# Reading a Nanobody Interface on a Sugar-Transport Protein

## The site and the starting design

How does a binder hold a surface that is greasy in the middle and charged around the edge? The middle asks for close packing by nonpolar side chains, while the rim asks for polar groups that suit its charges. A side chain that serves one region can be wasted in the other.

The target is the PTS lactose/cellobiose transporter subunit IIA from Bombilactobacillus bombi, possibly one domain of it. Proteins of this family relay phosphoryl groups during sugar uptake. The binder is a nanobody. Every structure and outcome here is computed, not measured, and any of them may be mistaken.

Target sequence: MNDKLVSIAMNIILHAGDARKLISEAGDNIANLQLNKAEKKLQSAHESILLAHKAQTNLLQKEANGENIPYSILFNHAQDTLMATTTEFNCTKQLIKLVKTFIKNKQEEDIK

Starting nanobody: EVQLVESGGGLVQAGGSLRLSCVASGIEFNLDLNAWYRQPPGNERDWVATIFRGILFLADSVKGRFTVSRDNAKNTLYLQMNSLEPEDTATYYCWDFRESIWGQGTLVTVSS

Backbone model:
């Protein structure tokens, strides 16, 4: 296996892993109704996701140019990790939106 | 509470051998993915080796000289370094995929 391909896969895995940790912490913040902290954690997680995407761009360009990119189980795992992390990110963003709606509706009822 | 602690570093002459240990606490190493990185003085952290579900990936610069093994009973990951060269001088770090955490590092100095 190409040493460069393994290094790219490890970069994707590291950045995706960092994002997953931040997303998990954002989830904890949401559970404690600390929505501003959760949003800051998700902003940092998004930056890590972007770094993971940049780590694969060169290989995508080479494949599009017709170069033969060998199969790598580790690189496949890296791509799976990134997609799972992106899904967790998006779900957590939706959770914040839902909780904000509940808080707003409860505050409006209390005014009555 | 979850922690990785590297040990076994030190001063060794070129051509010598060292075995580094990474002991996990607060988690059990699983068979998924673990890695070794190194940071040479004044440089960025470089990938050295990955063990993924029992399969070993090595950087070209250490291939044939380094190997990775695991002792599940001691919850320990090992990096066996043989035929050491001055260019191997670095702080060596252990990394765990599940928790996305690094150890504190252990310094290896290879003298000529």
């Amino acid at each position: 296996m190409n040493d460069k391909l393994v290094s790219i896969a490890m970069n994707i895995i590291l950045h995706a892993g960092d994002a997953r940790k931040l997303i998990s912490e954002a989830g904890d913040n949401i559970a404690n109704l600390q929505l501003n902290k959760a949003e800051k954690k998700l902003q940092s997680a998004h930056e890590s996701i972007l770094l993971a995407h940049k780590a694969q761009t060169n290989l995508l360009q080479k494949e599009a140019n017709g170069e033969n990119i060998p199969y790598s189980i580790l690189f496949n795992h890296a791509q799976d990790t990134l997609m799972a992390t992106t899904t967790e990110f998006n779900c957590t963003k939706q959770l914040i939106k839902l909780v904000k709606t509940f808080i707003k509706n409860k505050q409006e009822e209390d005014i009555k | 509470e979850v922690q990785l602690v590297e040990s076994g570093g030190g001063l060794v002459q070129a051509g010598g051998s060292l075995r580094l240990s990474c002991v996990a606490s607060g988690i059990e190493f699983n068979l998924d993915l673990n890695a070794w990185y190194r940071q040479p003085p004044g440089n960025e952290r470089d990938w050295v080796a990955t063990i993924f579900r029992g399969i070993l990936f090595l950087a070209d610069s250490v291939k044939g000289r380094f190997t990775v093994s695991r002792d599940n009973a001691k919850n320990t990951l090992y990096l066996q370094m043989n035929s050491l060269e001055p260019e191997d001088t670095a702080t060596y770090y252990c990394w765990d995929f599940r928790e996305s955490i690094w150890g504190q590092g252990t310094l290896v100095t290879v003298s000529s």

Numbering simply runs along each chain as shown, not by an antibody scheme.

On the target, Val6, Met10, Ile13, Leu14 and Leu74 form the greasy surface, with His77 and Thr81 along one side. Asp3 sits at one edge, and Gly17, Asp18 and Lys21 at another.

On the binder, Leu33, Tyr37, Trp47, Thr50 and Trp95 all pack on target Met10. Tyr37 and Trp102 reach Leu14, and Trp95 also covers Ile13 and Leu14. Phe52 packs on Leu74 and His77, Phe57 on Val6 and Leu74, and Phe97 on Ile13, His77 and Thr81. Ser100 hydrogen-bonds through its side chain to Asp18 and to the backbone of Gly17. Asp60 lies near Asp3, a pairing of like charges. This design is the first baseline.

## CDR loops over the greasy patch

Q: The first candidate joins D32N in CDR1 + F52P in CDR2. What becomes of binding?

A: The modelled interaction gets much weaker, so the baseline stays. Phe52 covers target Leu74 and His77, while Asp32 has no steady target contact. The new side chains are not placed reliably. Proline probably covers less of the patch than an aromatic ring, though the pair is not tested apart.

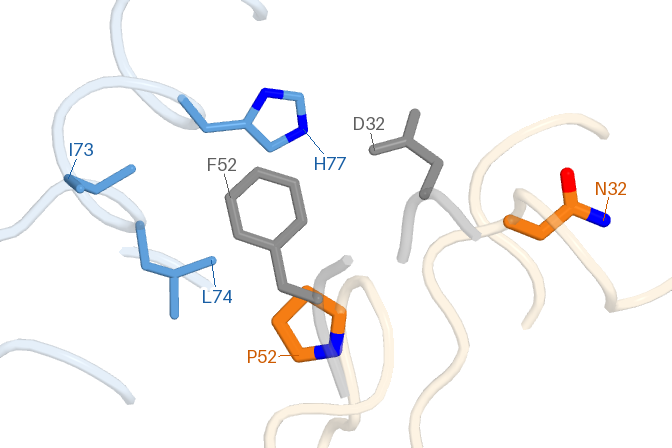
F52P and D32N in close-up, with old side chains gray, new ones orange and the target's Ile73, Leu74 and His77 blue. Only one of the repeated predictions is pictured each time, with dashes for its possible hydrogen bonds; some don't hold up in repeat predictions, and the text doesn't count them.

Q: F97L, in CDR3, swaps one nonpolar side chain for another. Is that enough?

A: Predicted affinity is lower, and Phe97 is kept. Phe97 packs on target Ile13, His77 and Thr81; where Leu97 settles is uncertain. A likely reason is that leucine offers His77 neither an aromatic ring nor a polar group.

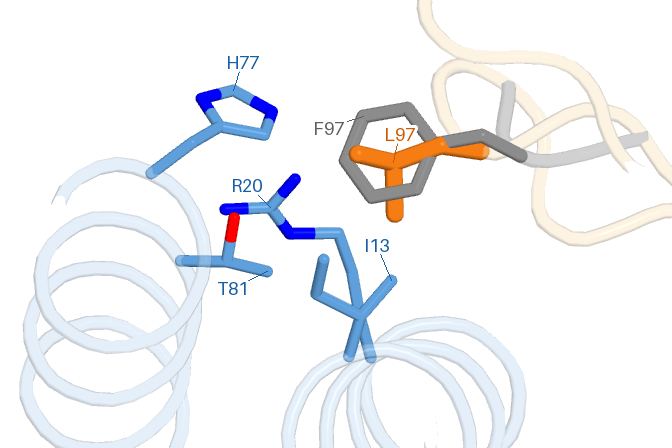
F97L beside the target's Ile13, Arg20, His77 and Thr81.

Q: The next candidate combines L33G in CDR1, F52L in CDR2 and E99D in CDR3. How does it compare?

A: The modelled interface deteriorates badly, and none of the three edits is kept. Leu33 packs on target Met10 and Phe52 on Leu74 and His77, whereas Glu99 only grazes Lys21. The model gives no dependable view of the replacements. Lost nonpolar bulk at 33 and 52 may be to blame, but the shares cannot be divided.

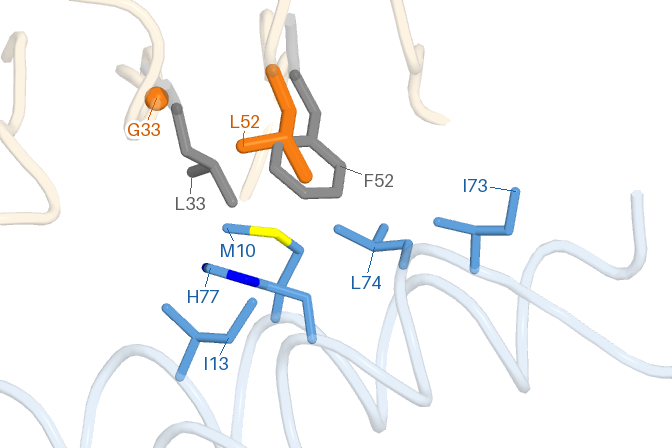
F52L and L33G near the target's Met10, Ile13, Ile73, Leu74 and His77.

Q: What if CDR1 takes L33S while CDR2 takes A59T?

A: The predicted effect is strongly negative; the baseline is unchanged. Leu33 rests on target Met10, and Ala59 makes only a marginal contact with Asp3. The new contacts cannot be read with confidence. Small, polar serine probably suits Met10 less well than leucine, though A59T may also contribute.

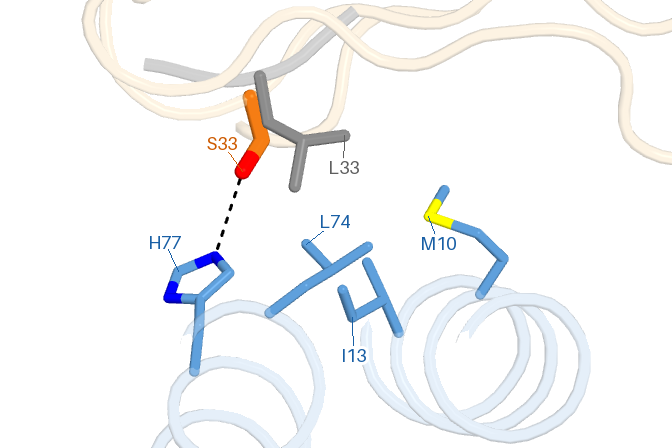
L33S near the target's Met10, Ile13, Leu74 and His77.

Q: In CDR3, S100A + I101P removes a hydroxyl and introduces a proline. What follows?

A: Much weaker modelled binding follows, and both edits are dropped. Ser100 holds target Asp18 and the backbone of Gly17 by hydrogen bonds, while Ile101 merely brushes Lys21. Although the new pose is unreliable, alanine's side chain cannot form those hydrogen bonds. Proline's effect on the loop remains a second possible cause.

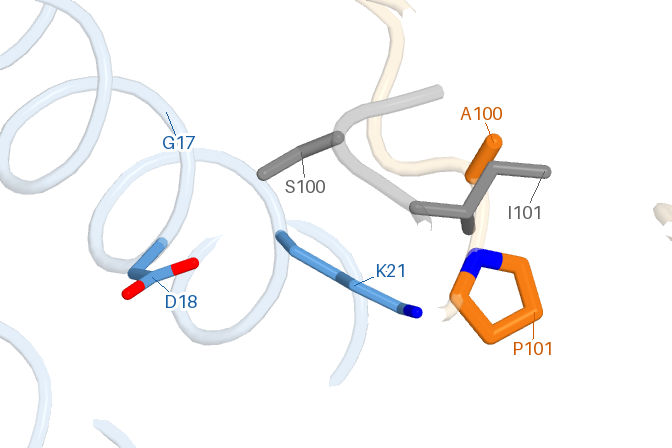
S100A and I101P, laid onto the earlier design's pose, near the target's Gly17, Asp18 and Lys21.

Q: D32Y in CDR1 + F52Y in CDR2 + F97M in CDR3 changes three loops at once. Better or worse?

A: The modelled interface deteriorates, and the baseline stands. Phe52 and Phe97 both pack on target His77, with Leu74, Ile13 and Thr81 around them; Asp32 touches nothing steadily. The replacements have no trustworthy placement. Methionine, like leucine, brings no ring or hydrogen-bonding partner to His77, but the three edits cannot be separated.

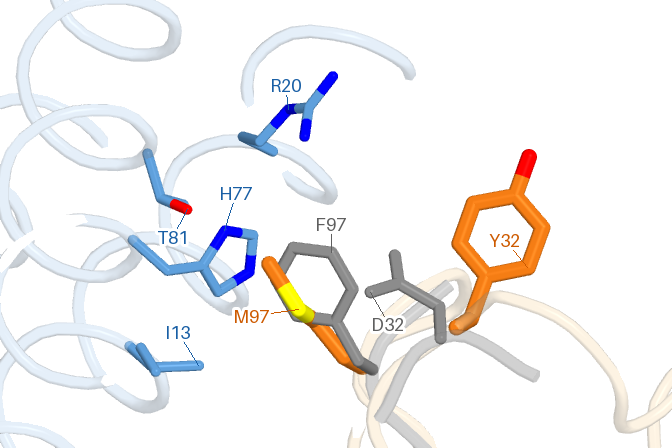
F97M and D32Y near the target's Ile13, Arg20, His77 and Thr81.

Q: Within CDR2, T50Y enlarges one side chain and F57L trims another. Does the exchange pay?

A: Predicted affinity is lower, so neither edit is kept. Thr50 packs on target Met10 and Phe57 on Val6 and Leu74, but the new arrangement is unclear. The simplest guess is a poorer fit, from added bulk at 50, lost aromatic surface at 57, or both.

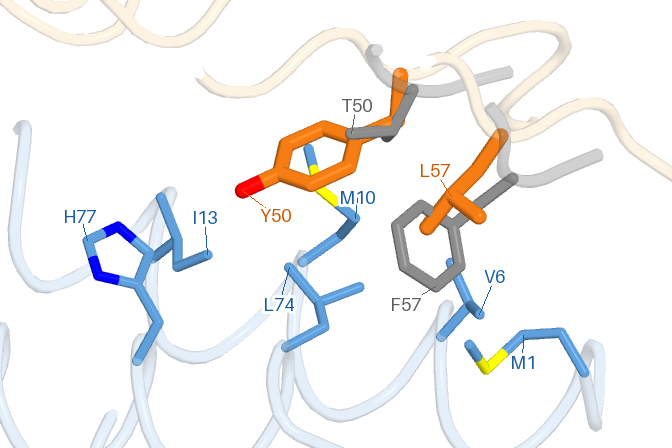
T50Y and F57L near the target's Met1, Val6, Met10, Ile13, Leu74 and His77.

## The His77 side and the outer loops

Q: F97E puts an acidic side chain in CDR3 where an aromatic one stood. How does the site respond?

A: The modelled interaction gets stronger, and F97E enters the baseline. Glu97 still packs on target Ile13 and His77 and adds a hydrogen bond to His77, while contact with Thr81 is lost. Trp95 also stops packing on Met10. The gain plausibly comes from giving the polar histidine a polar partner.

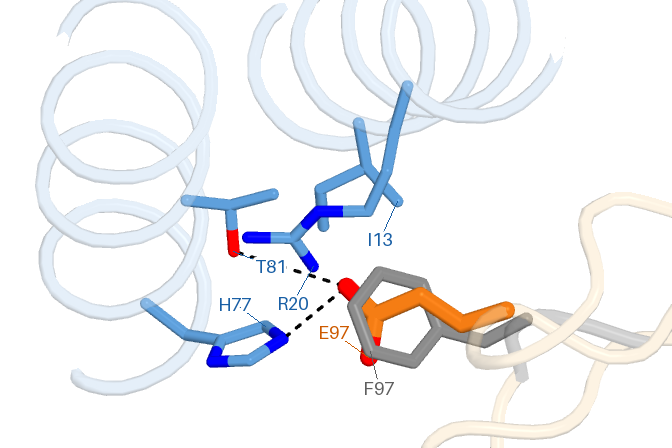
F97E near the target's Ile13, Arg20, His77 and Thr81.

Q: E28S in CDR1 + I55E in CDR2 removes one acidic side chain and adds another. What is the result?

A: The predicted effect is positive, and both edits join the baseline. Position 28 has no steady target contact before or after. Ile55 has none either, but Glu55 packs on target Ile73. Phe52 also gains Ile73, and Ser100 gains Lys21. The contacts point towards I55E, yet no candidate tests it alone.

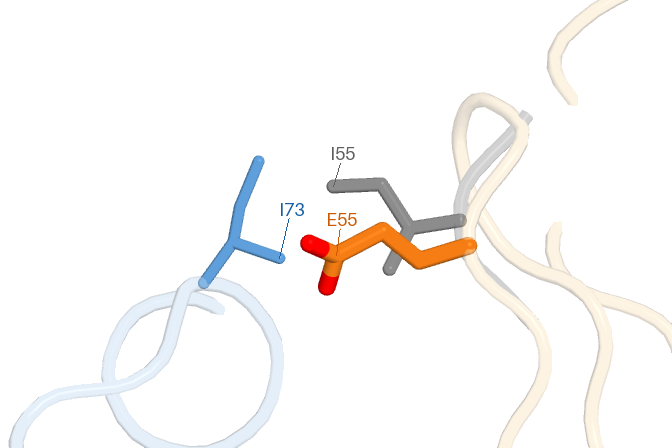
I55E beside the target's Ile73.

Q: CDR3 now takes E97Y + S100R. Can larger side chains do more here?

A: The modelled interface deteriorates sharply, and Glu97 and Ser100 remain. Tyr97 looks well placed: it packs on target Ile13, His77 and Thr81 and hydrogen-bonds to the latter two. Arg100 keeps its packing on Gly17 but loses Ser100's hydrogen bonds to the Gly17 and Asp18 backbones and its packing on Lys21. Elsewhere, Trp47 gains Ser7 and Leu33 loses Ile13. Arg100 also sits near the target's Arg20, so repulsion between like charges is a plausible cause, though the edits are not separated.

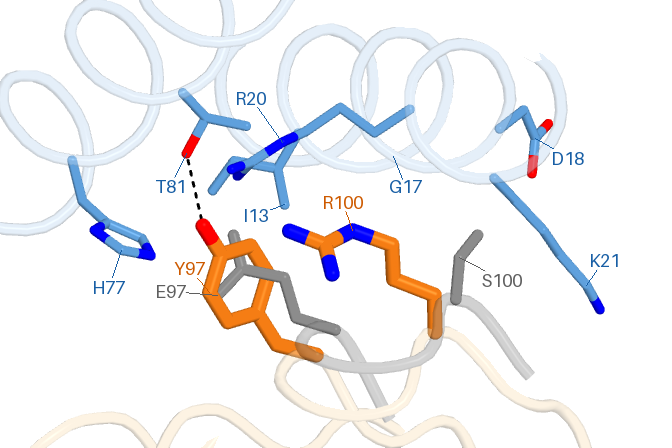
E97Y and S100R near the target's Ile13, Gly17, Asp18, Arg20, Lys21, His77 and Thr81.

Q: N30K in CDR1, L56T in CDR2 and R98K in CDR3 arrive together. What do they do?

A: Predicted affinity is higher, and all three are carried forward. None of these positions has a steady target contact before or after, so the contacts do not explain the gain, nor show which edit matters.

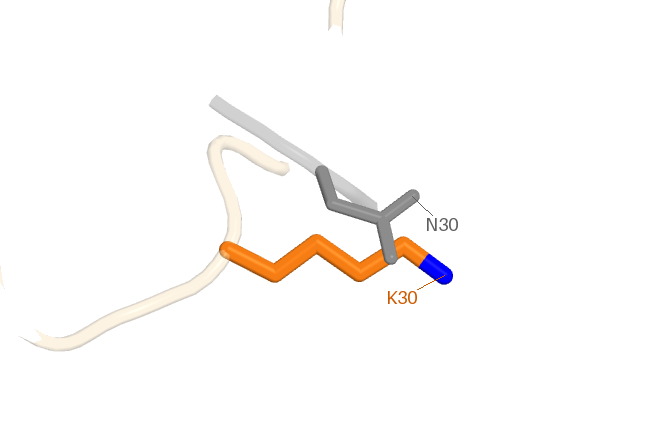
N30K, with no target residue close enough to be drawn.

## The CDR2 flank and the centre

Q: F57W offers a larger aromatic side chain in CDR2. Does size help?

A: The modelled interaction is essentially unchanged, and Phe57 stays. Trp57 keeps the packing on target Val6 and Leu74 and adds Ile73. Phenylalanine may already supply most of what an aromatic ring can give here.

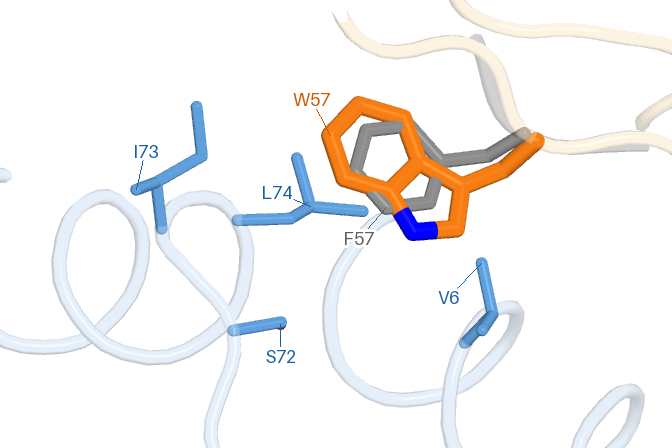
F57W near the target's Val6, Ser72, Ile73 and Leu74.

Q: At the end of CDR2, A59Y replaces a very small side chain with a large one. What changes?

A: Predicted affinity holds about level, so Ala59 remains. Ala59 only skims target Asp3, whereas Tyr59 packs on it. That extra contact perhaps adds little because a ring against an acidic side chain is not a strong match.

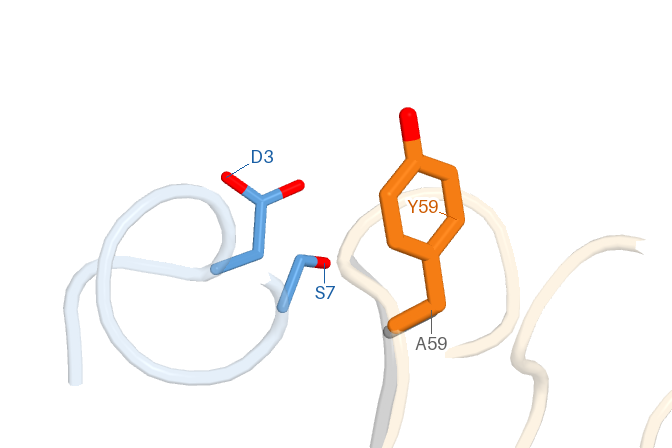
A59Y near the target's Asp3 and Ser7.

Q: A35M enlarges a CDR1 side chain near the centre. Is there a use for the bulk?

A: The predicted effect is strongly negative, and the baseline keeps Ala35. Met35 packs on target Met10 and Ile13, where alanine has only a glancing contact with Met10. Tyr37 gains a hydrogen bond to Asn11 and Phe57 gains Met10, while Glu55 loses Ile73. More contacts do not mean a better prediction here; crowding by the larger side chain is a possible cause.

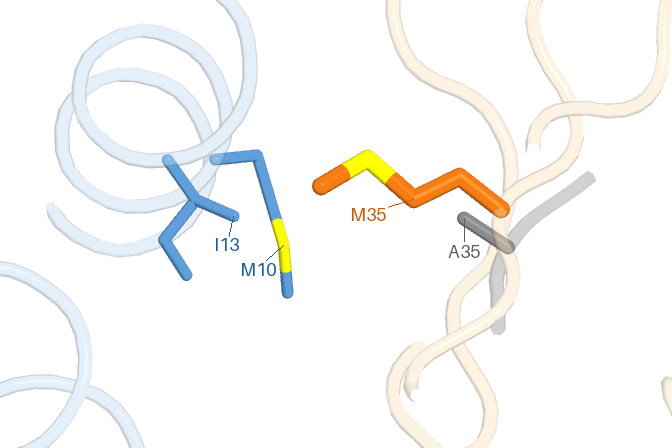
A35M near the target's Met10 and Ile13.

Q: T50L in CDR2 + E99W in CDR3 adds nonpolar surface in two places. Which way does it go?

A: Neither way: the modelled interface is about as good as before, and the edits are not adopted. Leu50 packs on target Met10 just as Thr50 does, and Trp99 grazes Lys21 much like Glu99. Around them, Trp47 trades Met10 for Asp3, Trp95 gains Met10, and Glu55 loses Ile73. These gains and losses may roughly cancel.

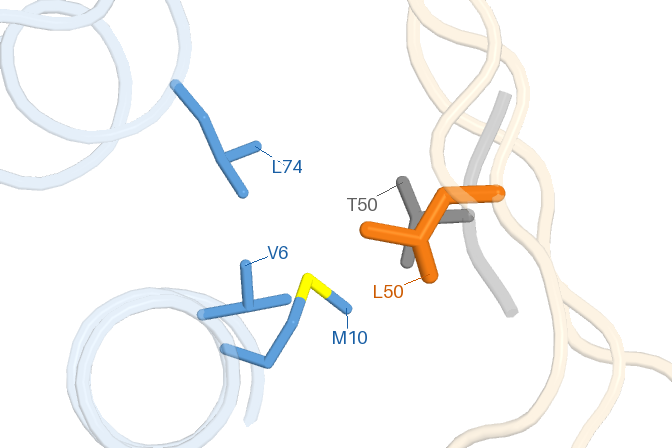
T50L near the target's Val6, Met10 and Leu74.

## CDR2 and the Gly17 edge

Q: F52G strips a CDR2 position of its side chain. Can the neighbours cover for it?

A: The modelled interaction gets weaker, and Phe52 stays. Phe52 packs on target Ile73 and His77; Gly52 holds nothing steadily. Leu33 picks up Leu74, Arg53 packs on His77, and Glu55 hydrogen-bonds to the Leu74 backbone, but these apparently do not replace the lost aromatic surface.

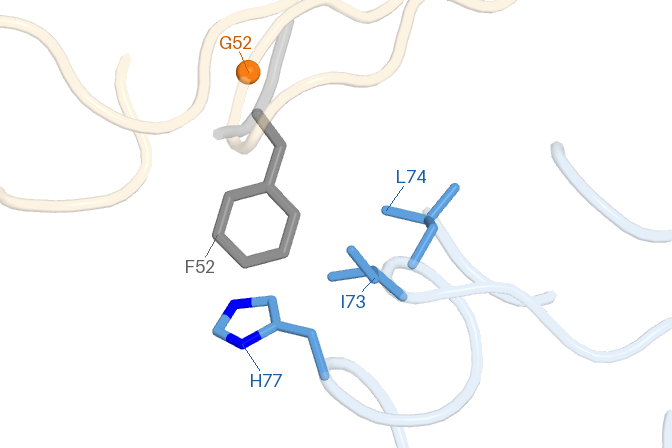
F52G near the target's Ile73, Leu74 and His77.

Q: T50W in CDR2 + S100H in CDR3 brings in two larger rings. How do they fare?

A: Predicted affinity is lower, and neither edit is kept. Trp50 leaves target Met10 for Leu74, from which Phe57 withdraws. His100 packs on Leu14, Gly17 and Asp18 and keeps hydrogen bonds to Asp18 and, through its own backbone, to Lys21. It loses the bond to the Gly17 backbone and the packing on Lys21. Tyr37 gains Met10, while Trp47 gains Asp3 and a hydrogen bond to Ser7. Serine's small size may suit this edge better, but T50W could share the blame.

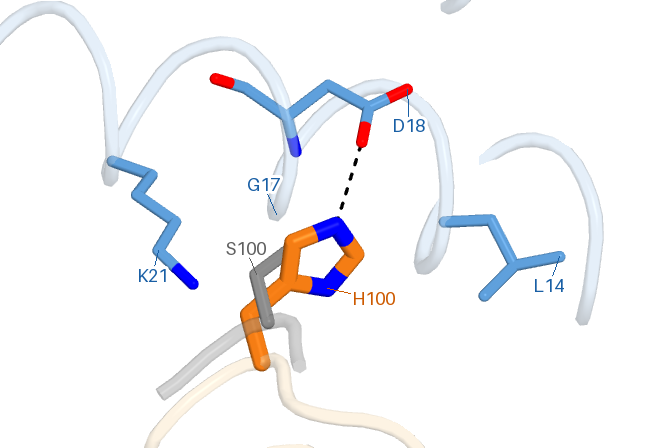
S100H near the target's Leu14, Gly17, Asp18 and Lys21.

The best design overall is therefore the baseline carrying F97E, E28S + I55E, and N30K + L56T + R98K. Its predicted binding is far better than the starting nanobody's, though its modelled interface earns only moderate confidence.

Final nanobody: EVQLVESGGGLVQAGGSLRLSCVASGISFKLDLNAWYRQPPGNERDWVATIFRGETFLADSVKGRFTVSRDNAKNTLYLQMNSLEPEDTATYYCWDEKESIWGQGTLVTVSS

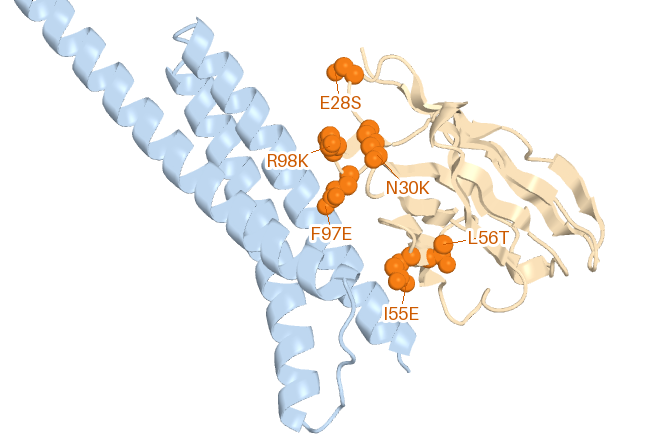
The whole final complex, with the target pale blue, the binder pale orange and the side chains that differ from the start shown as orange spheres.

## What this target wants from a binder

The predictions favor an aromatic side chain at position 52, facing target Ile73 and His77. Glycine alone lowers predicted affinity there, and proline, leucine and tyrosine all appear in weaker combinations. Position 57 also favors an aromatic: tryptophan does about as well as phenylalanine, while leucine is seen only in a weaker pair.

At position 97, the predictions favor glutamate, which can both pack beside His77 and hydrogen-bond to it. Leucine alone is worse than phenylalanine, and methionine appears only in a weaker group. Tyrosine remains unsettled because it was paired with S100R.

Position 100 favors serine, small and able to hydrogen-bond at Gly17 and Asp18. Alanine, arginine and histidine all accompany losses, though never alone. Adding positive charge near Arg20 and Lys21 looks unwise.

Near Met10, the predictions favor leucine at 33, with glycine and serine seen only in weaker combinations, and small alanine at 35. Position 50 seems to accept threonine or leucine, while tyrosine and tryptophan come with losses. Position 59 seems tolerant of size.

Glutamate at 55 is promising beside Ile73 but was never isolated, and the benefit of the edits at 30, 56 and 98 remains unexplained. Tyr37, Trp47, Trp95 and Trp102 also pack on the greasy surface, but no edit tests them. Overall, the predictions favor well-fitted aromatic packing in the middle, compact polar groups at the edge, and caution with bulk that merely adds contacts.